# Fitting a minibinder to an HMA domain from Rhodothermales

A loop cysteine, followed by two glycines and a second cysteine, marked the binding site on this target, an HMA domain-containing protein from Rhodothermales. Such cysteine pairs typically bind metal in heavy-metal-associated (HMA) domains.

Target sequence: MDTQTPDTLRFGIEGMTCGGCVASATRALERTPGVTVEQLTLDGPAIVRLADGADQNTVRGAVEGAGFQAVFDAE

Starting design, a helical minibinder of 89 residues: SRAAIEREAARINMSDDALELFQSVNRAKREGRSVRRAARRIARELGGDAAEFARRLVREPAVESLTMPEIHALGWRFLLEVVRRRLAG

In silico complex, binder last:
């Protein structure tokens, strides 16, 4: 893979009701190989960079493992 | 200040130990196992603020009926109070 710009994934996370939820979801994503958190707040979309074969299912697994629900725009 | 309290509580919640607690509790719920028992295990195995919160979950009378968002919210309120006391003069 010789792309100069990593892939970016924009998605929603349900079940985050507080600042602690943001921190927990952020840590779950950051420790996931190939995933870098660009933006994660209560009131905006979550944005991550994907590398090293990480994909949407990788992100879903991290988020759901921490007890939240990832919501992806299928369209 | 409130911003400083929230920043420090968030830092604690970003720890590997806090994540392990939430992941263990979530797995217990998904598998139909006791949340209280999972929290008790974490309280024995980890230290610091994660263990303190795990002990708070063990003491929660309704812990088995809490959803994961409710467990996260309980943890957040607990950490805010702990940090507030540490920073209060």
């Amino acid at each position: 893979m010789d792309t100069q710009t990593p892939d970016t994934l924009r998605f929603g996370i349900e079940g985050m009701t507080c600042g602690g939820c943001v921190a927990s979801a952020t840590r779950a994503l950051e420790r996931t190989p190939g995933v870098t958190v660009e933006q994660l707040t209560l009131d905006g979309p979550a944005i991550v960079r994907l590398a090293d074969g990480a994909d949407q299912n990788t992100v879903r697994g991290a988020v759901e493992g921490a007890g939240f629900q990832a919501v992806f725009d299928a369209e | 200040s409130r911003a400083a309290i929230e920043r420090e509580a968030a830092r604690i919640n970003m720890s590997d130990d806090a994540l392990e607690l939430f992941q263990s509790v979530n797995r217990a719920k998904r598998e139909g196992r006791s949340v209280r028992r999972a929290a008790r295990r974490i309280a024995r195995e980890l230290g610091g603020d994660a263990a303190e919160f795990a002990r708070r979950l063990v003491r929660e009378p309704a812990v088995e009926s809490l959803t994961m968002p409710e467990i996260h919210a309980l943890g957040w309120r607990f950490l805010l109070e702990v940090v507030r006391r540490r920073l209060a003069g």

From the target's Cys18, the site ran along a helix bearing Gly20, Ala23, Ser24, Arg27 and Arg31, and took in a neighbouring stretch from Glu64 to Phe68. All structures and outcomes described here were computed from models of the interface, and none was measured.

Each step made replacements in the working design, the best binder so far, and was judged against it.

## Step 1: Positions 4 and 14

The binder's alanine 4 was changed to aspartate and methionine 14 to arginine. Ala4 had no lasting target contact, while Met14, in a loop, rested on the target's Ala23.

The pair was predicted to be beneficial and entered the working design. Arg14 packed against the target's Ala23 and Arg27 and formed a salt bridge with Glu30, while Asp4 made no steady contact. Arginine's long stem and charged tip plausibly explained the gain, though it was not tested alone.

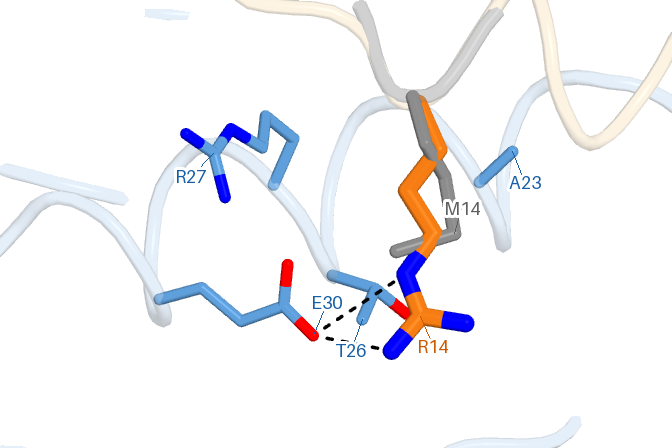
Methionine 14 to arginine near the target's Ala23, Thr26, Arg27 and Glu30, with the old side chain gray, the new one orange and target residues blue. In every panel, a dashed line is a polar contact in that particular model; a bond that most other predictions lack is treated as absent in the text.

## Step 2: Position 63

Valine 63, a loop residue with no steady target contact, was changed to leucine.

The modelled interaction got weaker, so valine stayed. Leu63 did not engage the target either, leaving the loss unexplained by contacts.

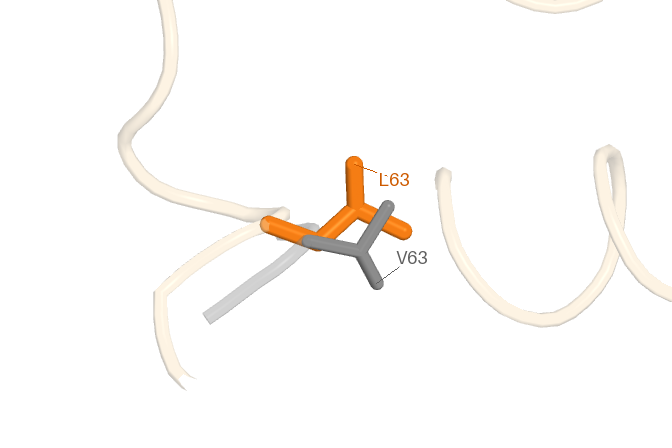
Valine 63 to leucine, with no target residue close enough to draw.

## Step 3: Positions 13 and 23

Asparagine 13 went to phenylalanine and glutamine 23 to leucine. Asn13, in helix 1, had hydrogen-bonded to the target's Ser24 and Gly20 backbone; Gln23, in helix 2, had grazed Gly65 and Ala66.

This variant ranked lower and was dropped. Phe13 lay against the target's Gly20, Ala23 and Ser24, Leu23 met Gly65, and the binder's Asp16 lost its salt bridge to Arg31. The added packing probably failed to repay the lost polar bonds.

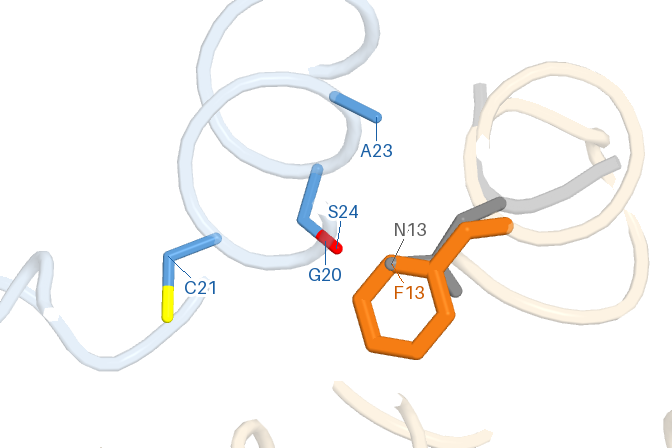
Asparagine 13 to phenylalanine beside the target's Gly20, Cys21, Ala23 and Ser24.

## Step 4: Position 76

Tryptophan 76, in helix 5, was changed to histidine. Its broad ring had covered the target's Cys18, Gly19 and Gly20.

Histidine was predicted to impair binding, and tryptophan was kept. His76 reached Cys18 and Gly20 but missed Gly19, and the binder's Asn13 traded its hydrogen bonds for packing on Gly20. Glycines leave the backbone exposed, and the larger ring likely covered that flat surface better.

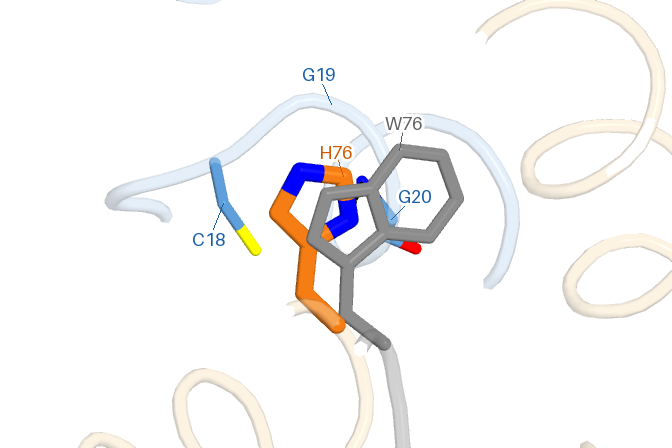
Tryptophan 76 to histidine by the target's Cys18, Gly19 and Gly20.

## Step 5: Positions 13 and 19

Next came asparagine 13 to alanine with leucine 19 to phenylalanine. Asn13 had bonded to the target's Gly20 and Ser24, and Leu19, in helix 2, had nestled against Arg27, Ala28 and Arg31.

The result was predicted to bind more weakly and was set aside. Ala13 only brushed the target's Gly20 and Ala23, while Phe19 kept leucine's partners. As in step 3, the missing hydrogen bonds offered a likely reason, although the bulkier Phe19 could have contributed.

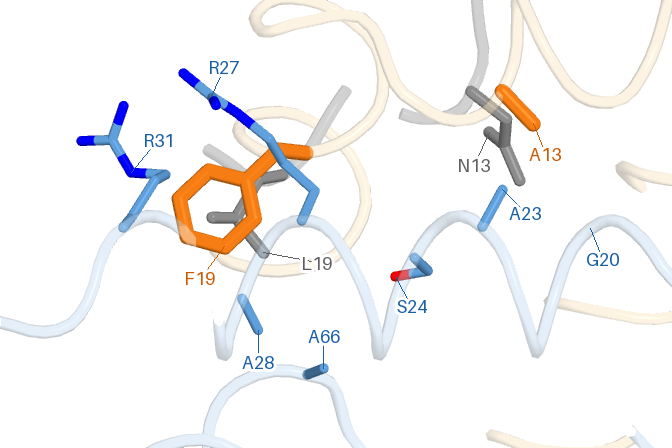
Leucine 19 to phenylalanine and asparagine 13 to alanine among the target's Gly20, Ala23, Ser24, Arg27, Ala28, Arg31 and Ala66.

## Step 6: Positions 14 and 16

Arginine 14 was changed to glutamate, as was aspartate 16. Arg14 had paired with the target's Glu30 and packed against Ala23 and Arg27; Asp16 had formed salt bridges with Arg27 and Arg31.

The combination was predicted to be strongly deleterious and was discarded. No reliable binding pose emerged. Glu14 may have repelled the target's Glu30, and the longer Glu16 may have misplaced its charge.

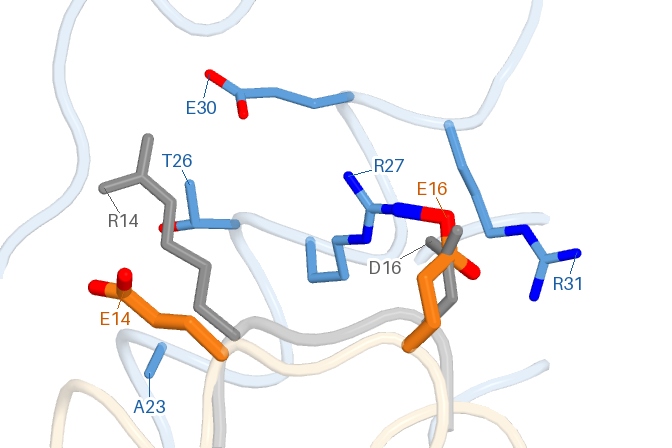
Arginine 14 to glutamate and aspartate 16 to glutamate near the target's Ala23, Thr26, Arg27, Glu30 and Arg31.

## Step 7: Position 72

Histidine 72, in helix 5, was changed to aspartate. It had packed against the target's Cys21 and Phe68 and hydrogen-bonded to the Ala66 backbone.

The variant ranked far lower, so histidine remained. The complex could no longer be modelled with confidence. Aspartate presumably put a negative charge in a largely nonpolar spot, with neither a ring for packing nor a donor for a backbone carbonyl.

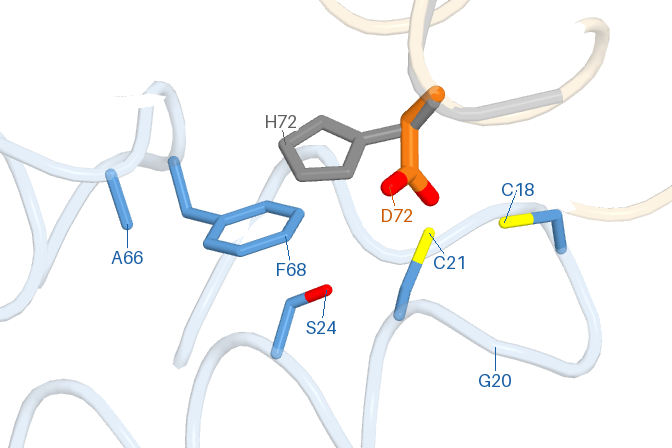
Histidine 72 to aspartate, laid onto the earlier design's pose, with the target's Cys18, Gly20, Cys21, Ser24, Ala66 and Phe68.

## Step 8: Positions 14 and 22

This step changed arginine 14 to tryptophan and phenylalanine 22 to leucine. Arg14 had spanned the target's Ala23, Arg27 and Glu30, whereas Phe22, in helix 2, had only skimmed Ser24, Gly65 and Ala66.

Predicted binding became much weaker, and neither replacement was kept. The binder's placement was left uncertain. Tryptophan could not supply the salt bridge, and leucine may have removed support that Phe22 gave the binder's fold.

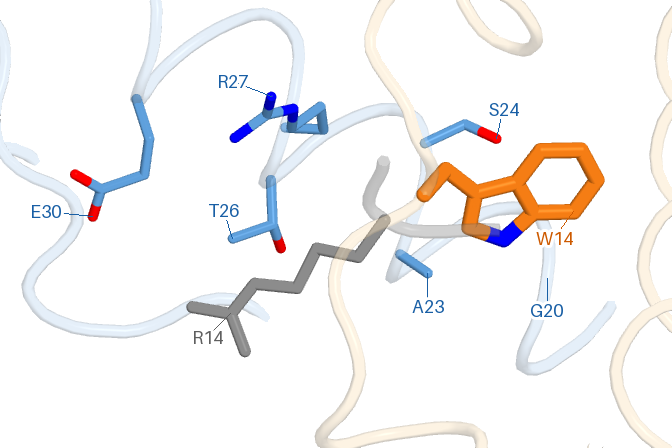
Arginine 14 to tryptophan near the target's Gly20, Ala23, Ser24, Thr26, Arg27 and Glu30.

## Step 9: Positions 26 and 30

In helix 2, asparagine 26 went to aspartate and arginine 30 to isoleucine. Asn26 had hydrogen-bonded to the target's backbone at Glu64 and Gly65 and leaned on Gly67; Arg30 had lightly touched Glu64 and Gly65.

These replacements were predicted to impair binding severely and were abandoned. No dependable pose was found. Aspartate cannot donate hydrogen bonds to carbonyls as asparagine does, and both changes made the binder more negative near the target's Glu64, so either could have been responsible.

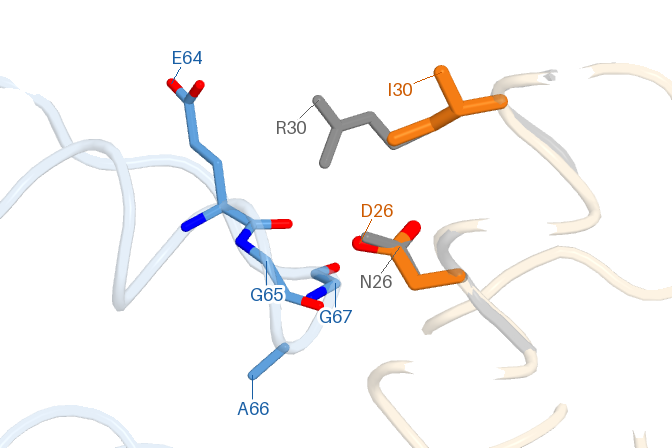
Asparagine 26 to aspartate and arginine 30 to isoleucine, laid onto the earlier design's pose, by the target's Glu64, Gly65, Ala66 and Gly67.

## Step 10: Positions 14 and 23

Arginine 14 was changed to serine and glutamine 23 to histidine. Arg14 had engaged the target's Ala23, Arg27 and Glu30, while Gln23 had sat loosely beside Gly65 and Ala66.

The modelled interaction weakened, and the working design stood. Ser14 still touched the target's Ala23 and Arg27, His23 packed against Gly65 and Ala66, and the binder's Asn13 and Leu19 gained contacts with Ser24. The Glu30 salt bridge was gone, however, which may have outweighed those additions.

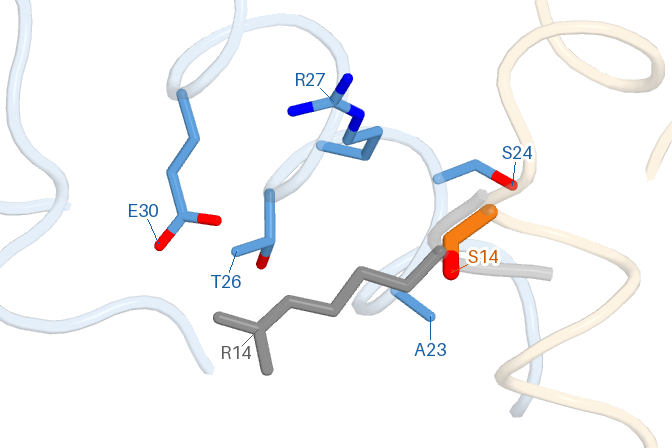
Arginine 14 to serine beside the target's Ala23, Ser24, Thr26, Arg27 and Glu30.

## Step 11: Position 87

Leucine 87, late in helix 5 and without steady target contact, was changed to arginine.

The variant ranked higher and became the working design. Arg87 also stayed clear of the target, so contacts did not account for the gain.

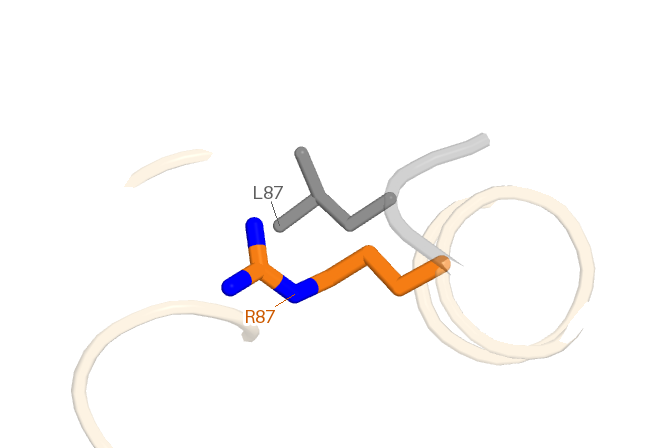
Leucine 87 to arginine, with no target residue within drawing range.

## Step 12: Positions 44 and 63

Arginine 44 to glutamate, in helix 3, was combined with valine 63 to leucine. Neither original residue had a lasting target contact.

Together they were predicted to be highly deleterious and were rejected. Neither new residue engaged the target, so the cause was unclear. The loss exceeded that from Leu63 alone in step 2, hinting that the charge reversal added a cost.

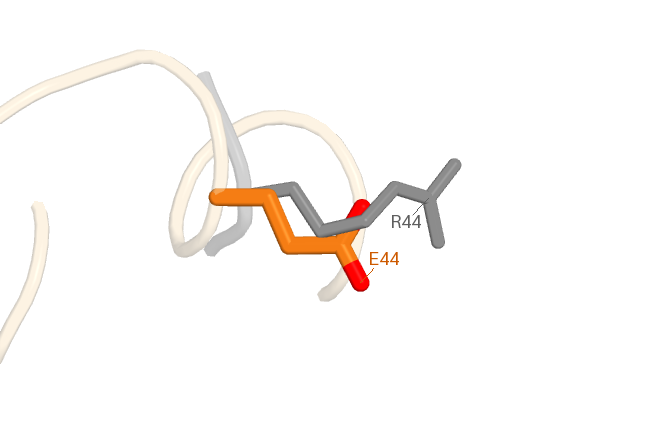
Arginine 44 to glutamate, too far from the target for any of its residues to appear.

## Step 13: Positions 31 and 46

Glutamate 31, in helix 2, went to alanine, and leucine 46, in a loop, to lysine. Both had lacked steady target contacts.

This version was predicted to bind more weakly and was not retained. The new residues stayed off the target, but the binder's Arg14 lost its packing against Arg27, as did Asp16 against Arg31, suggesting an indirect shift at the interface.

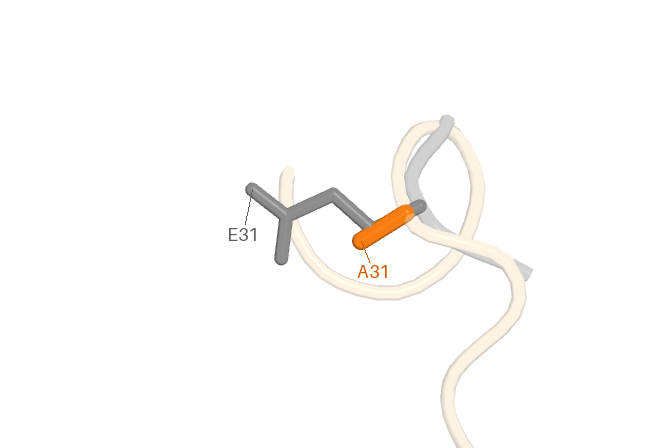
Glutamate 31 to alanine, with no target residue near enough to show.

## Step 14: Positions 10 and 18

The binder's alanine 10 and alanine 18 were each changed to phenylalanine. Ala10, in helix 1, had just reached the target's Ala23; Ala18, in helix 2, had no steady contact.

The modelled interaction got much stronger, and both joined the working design. Phe10 settled against the target's Val22 and Ala23. The binder's Asn13 exchanged its Gly20 hydrogen bond for packing against Gly20 and Ala23, and Pro69 gained contact with Gly15. Covering the nonpolar patch at Val22 plausibly helped, but Phe18, though off the target, could have contributed within the binder.

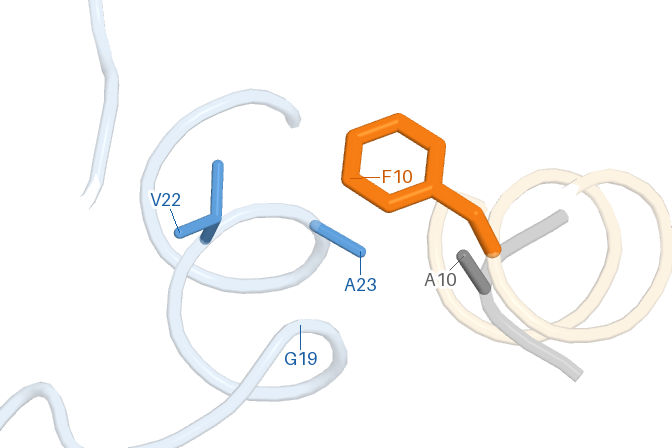
Alanine 10 to phenylalanine by the target's Gly19, Val22 and Ala23.

## Step 15: Position 15

Serine 15, a loop residue that grazed the target's Arg27, was changed to tyrosine.

Tyrosine was predicted to be deleterious, so serine stayed. Tyr15 found no steady target contact, and its bulk may have disturbed the loop between the binder's Arg14 and Asp16.

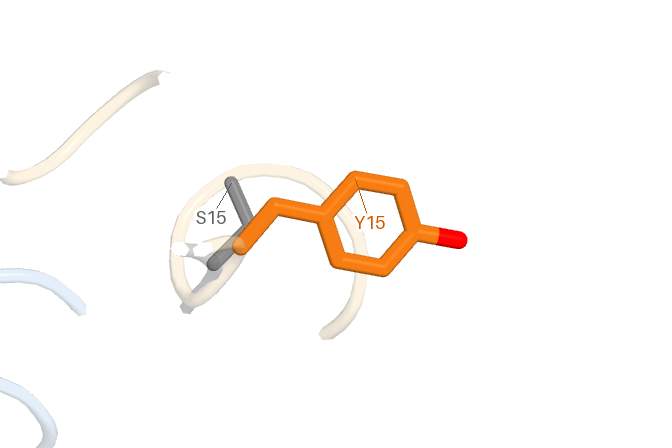
Serine 15 to tyrosine, with no target residue close enough to include.

## Step 16: Positions 10 and 19

Phenylalanine 10 went to alanine and leucine 19 to phenylalanine. Phe10 had covered the target's Val22 and Ala23, and Leu19 had lain against Arg27, Ala28 and Arg31.

The variant ranked much lower and was dropped. Ala10 retained only a slight touch on the target's Ala23, while Phe19 kept leucine's partners. Elsewhere, the binder's Asn13, Arg14 and Gln23 gained contacts, but packing against the target's Thr26, Arg31 and Gly67 was lost. This fitted a role for Phe10, although Phe19 had also featured in the loss at step 5.

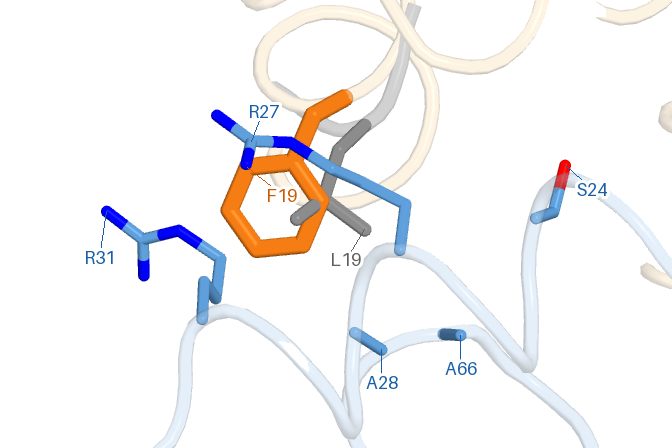
Leucine 19 to phenylalanine near the target's Ser24, Arg27, Ala28, Arg31 and Ala66.

## Step 17: Positions 10 and 22

Phenylalanine 10 was changed to tyrosine and phenylalanine 22 to threonine. Phe10 had rested on the target's Val22 and Ala23; Phe22 had brushed Ser24, Gly65 and Ala66.

The pair was predicted to impair binding greatly and was not adopted. No trustworthy pose remained. Tyrosine's hydroxyl may have suited the nonpolar patch poorly, but the pose had also vanished when Phe22 was replaced in step 8, so that ring may have mattered more than its light contacts suggested.

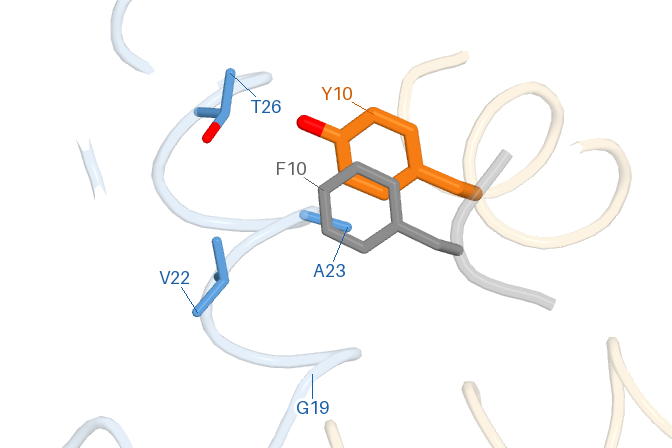
Phenylalanine 10 to tyrosine by the target's Gly19, Val22, Ala23 and Thr26.

## The final design

The best design overall came from step 14 and carried Asp4, Phe10, Arg14, Phe18 and Arg87. It ranked far higher than the start, with a confidently predicted interface.

Final sequence: SRADIEREAFRINRSDDFLELFQSVNRAKREGRSVRRAARRIARELGGDAAEFARRLVREPAVESLTMPEIHALGWRFLLEVVRRRRAG

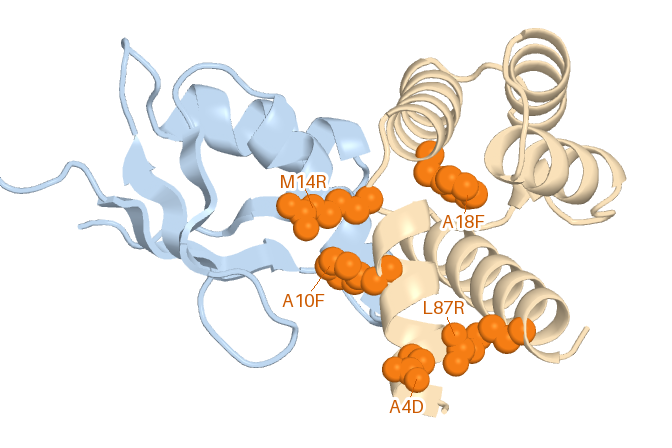
The final complex, target pale blue and binder pale orange, with side chains that differ from the start as orange spheres.

## What this target wants from a binder

The predictions favored rings around the target's cysteines: a broad Trp76 over Cys18, Gly19 and Gly20, and His72 against Cys21 and Phe68, hydrogen-bonding to Ser24 and the Ala66 backbone. The binder's Met68 and Pro69 touched Gly67 and Gly15 but were never varied.

Along the target's helix, they favored nonpolar cover from Phe10 on Val22 and Ala23, a small amide from Asn13 at Ser24, and Leu19 against Arg27, Ala28 and Arg31. Complementary charges completed this face, with the binder's Arg14 meeting Glu30 and Asp16 meeting Arg27 and Arg31. Nearby, Asn26 supplied a donor for the target's backbone at Glu64 and Gly65. These preferences came from paired replacements and were therefore less certain than those at 72 and 76.

The models argued against aspartate at binder position 72, a smaller ring at 76 and tyrosine at 15. More tentatively, they disfavored acids at 14 and 26, removing Asn13's amide and losing the ring at 22. Positions without target contacts also moved predicted binding in both directions, so they could not be assumed free to change.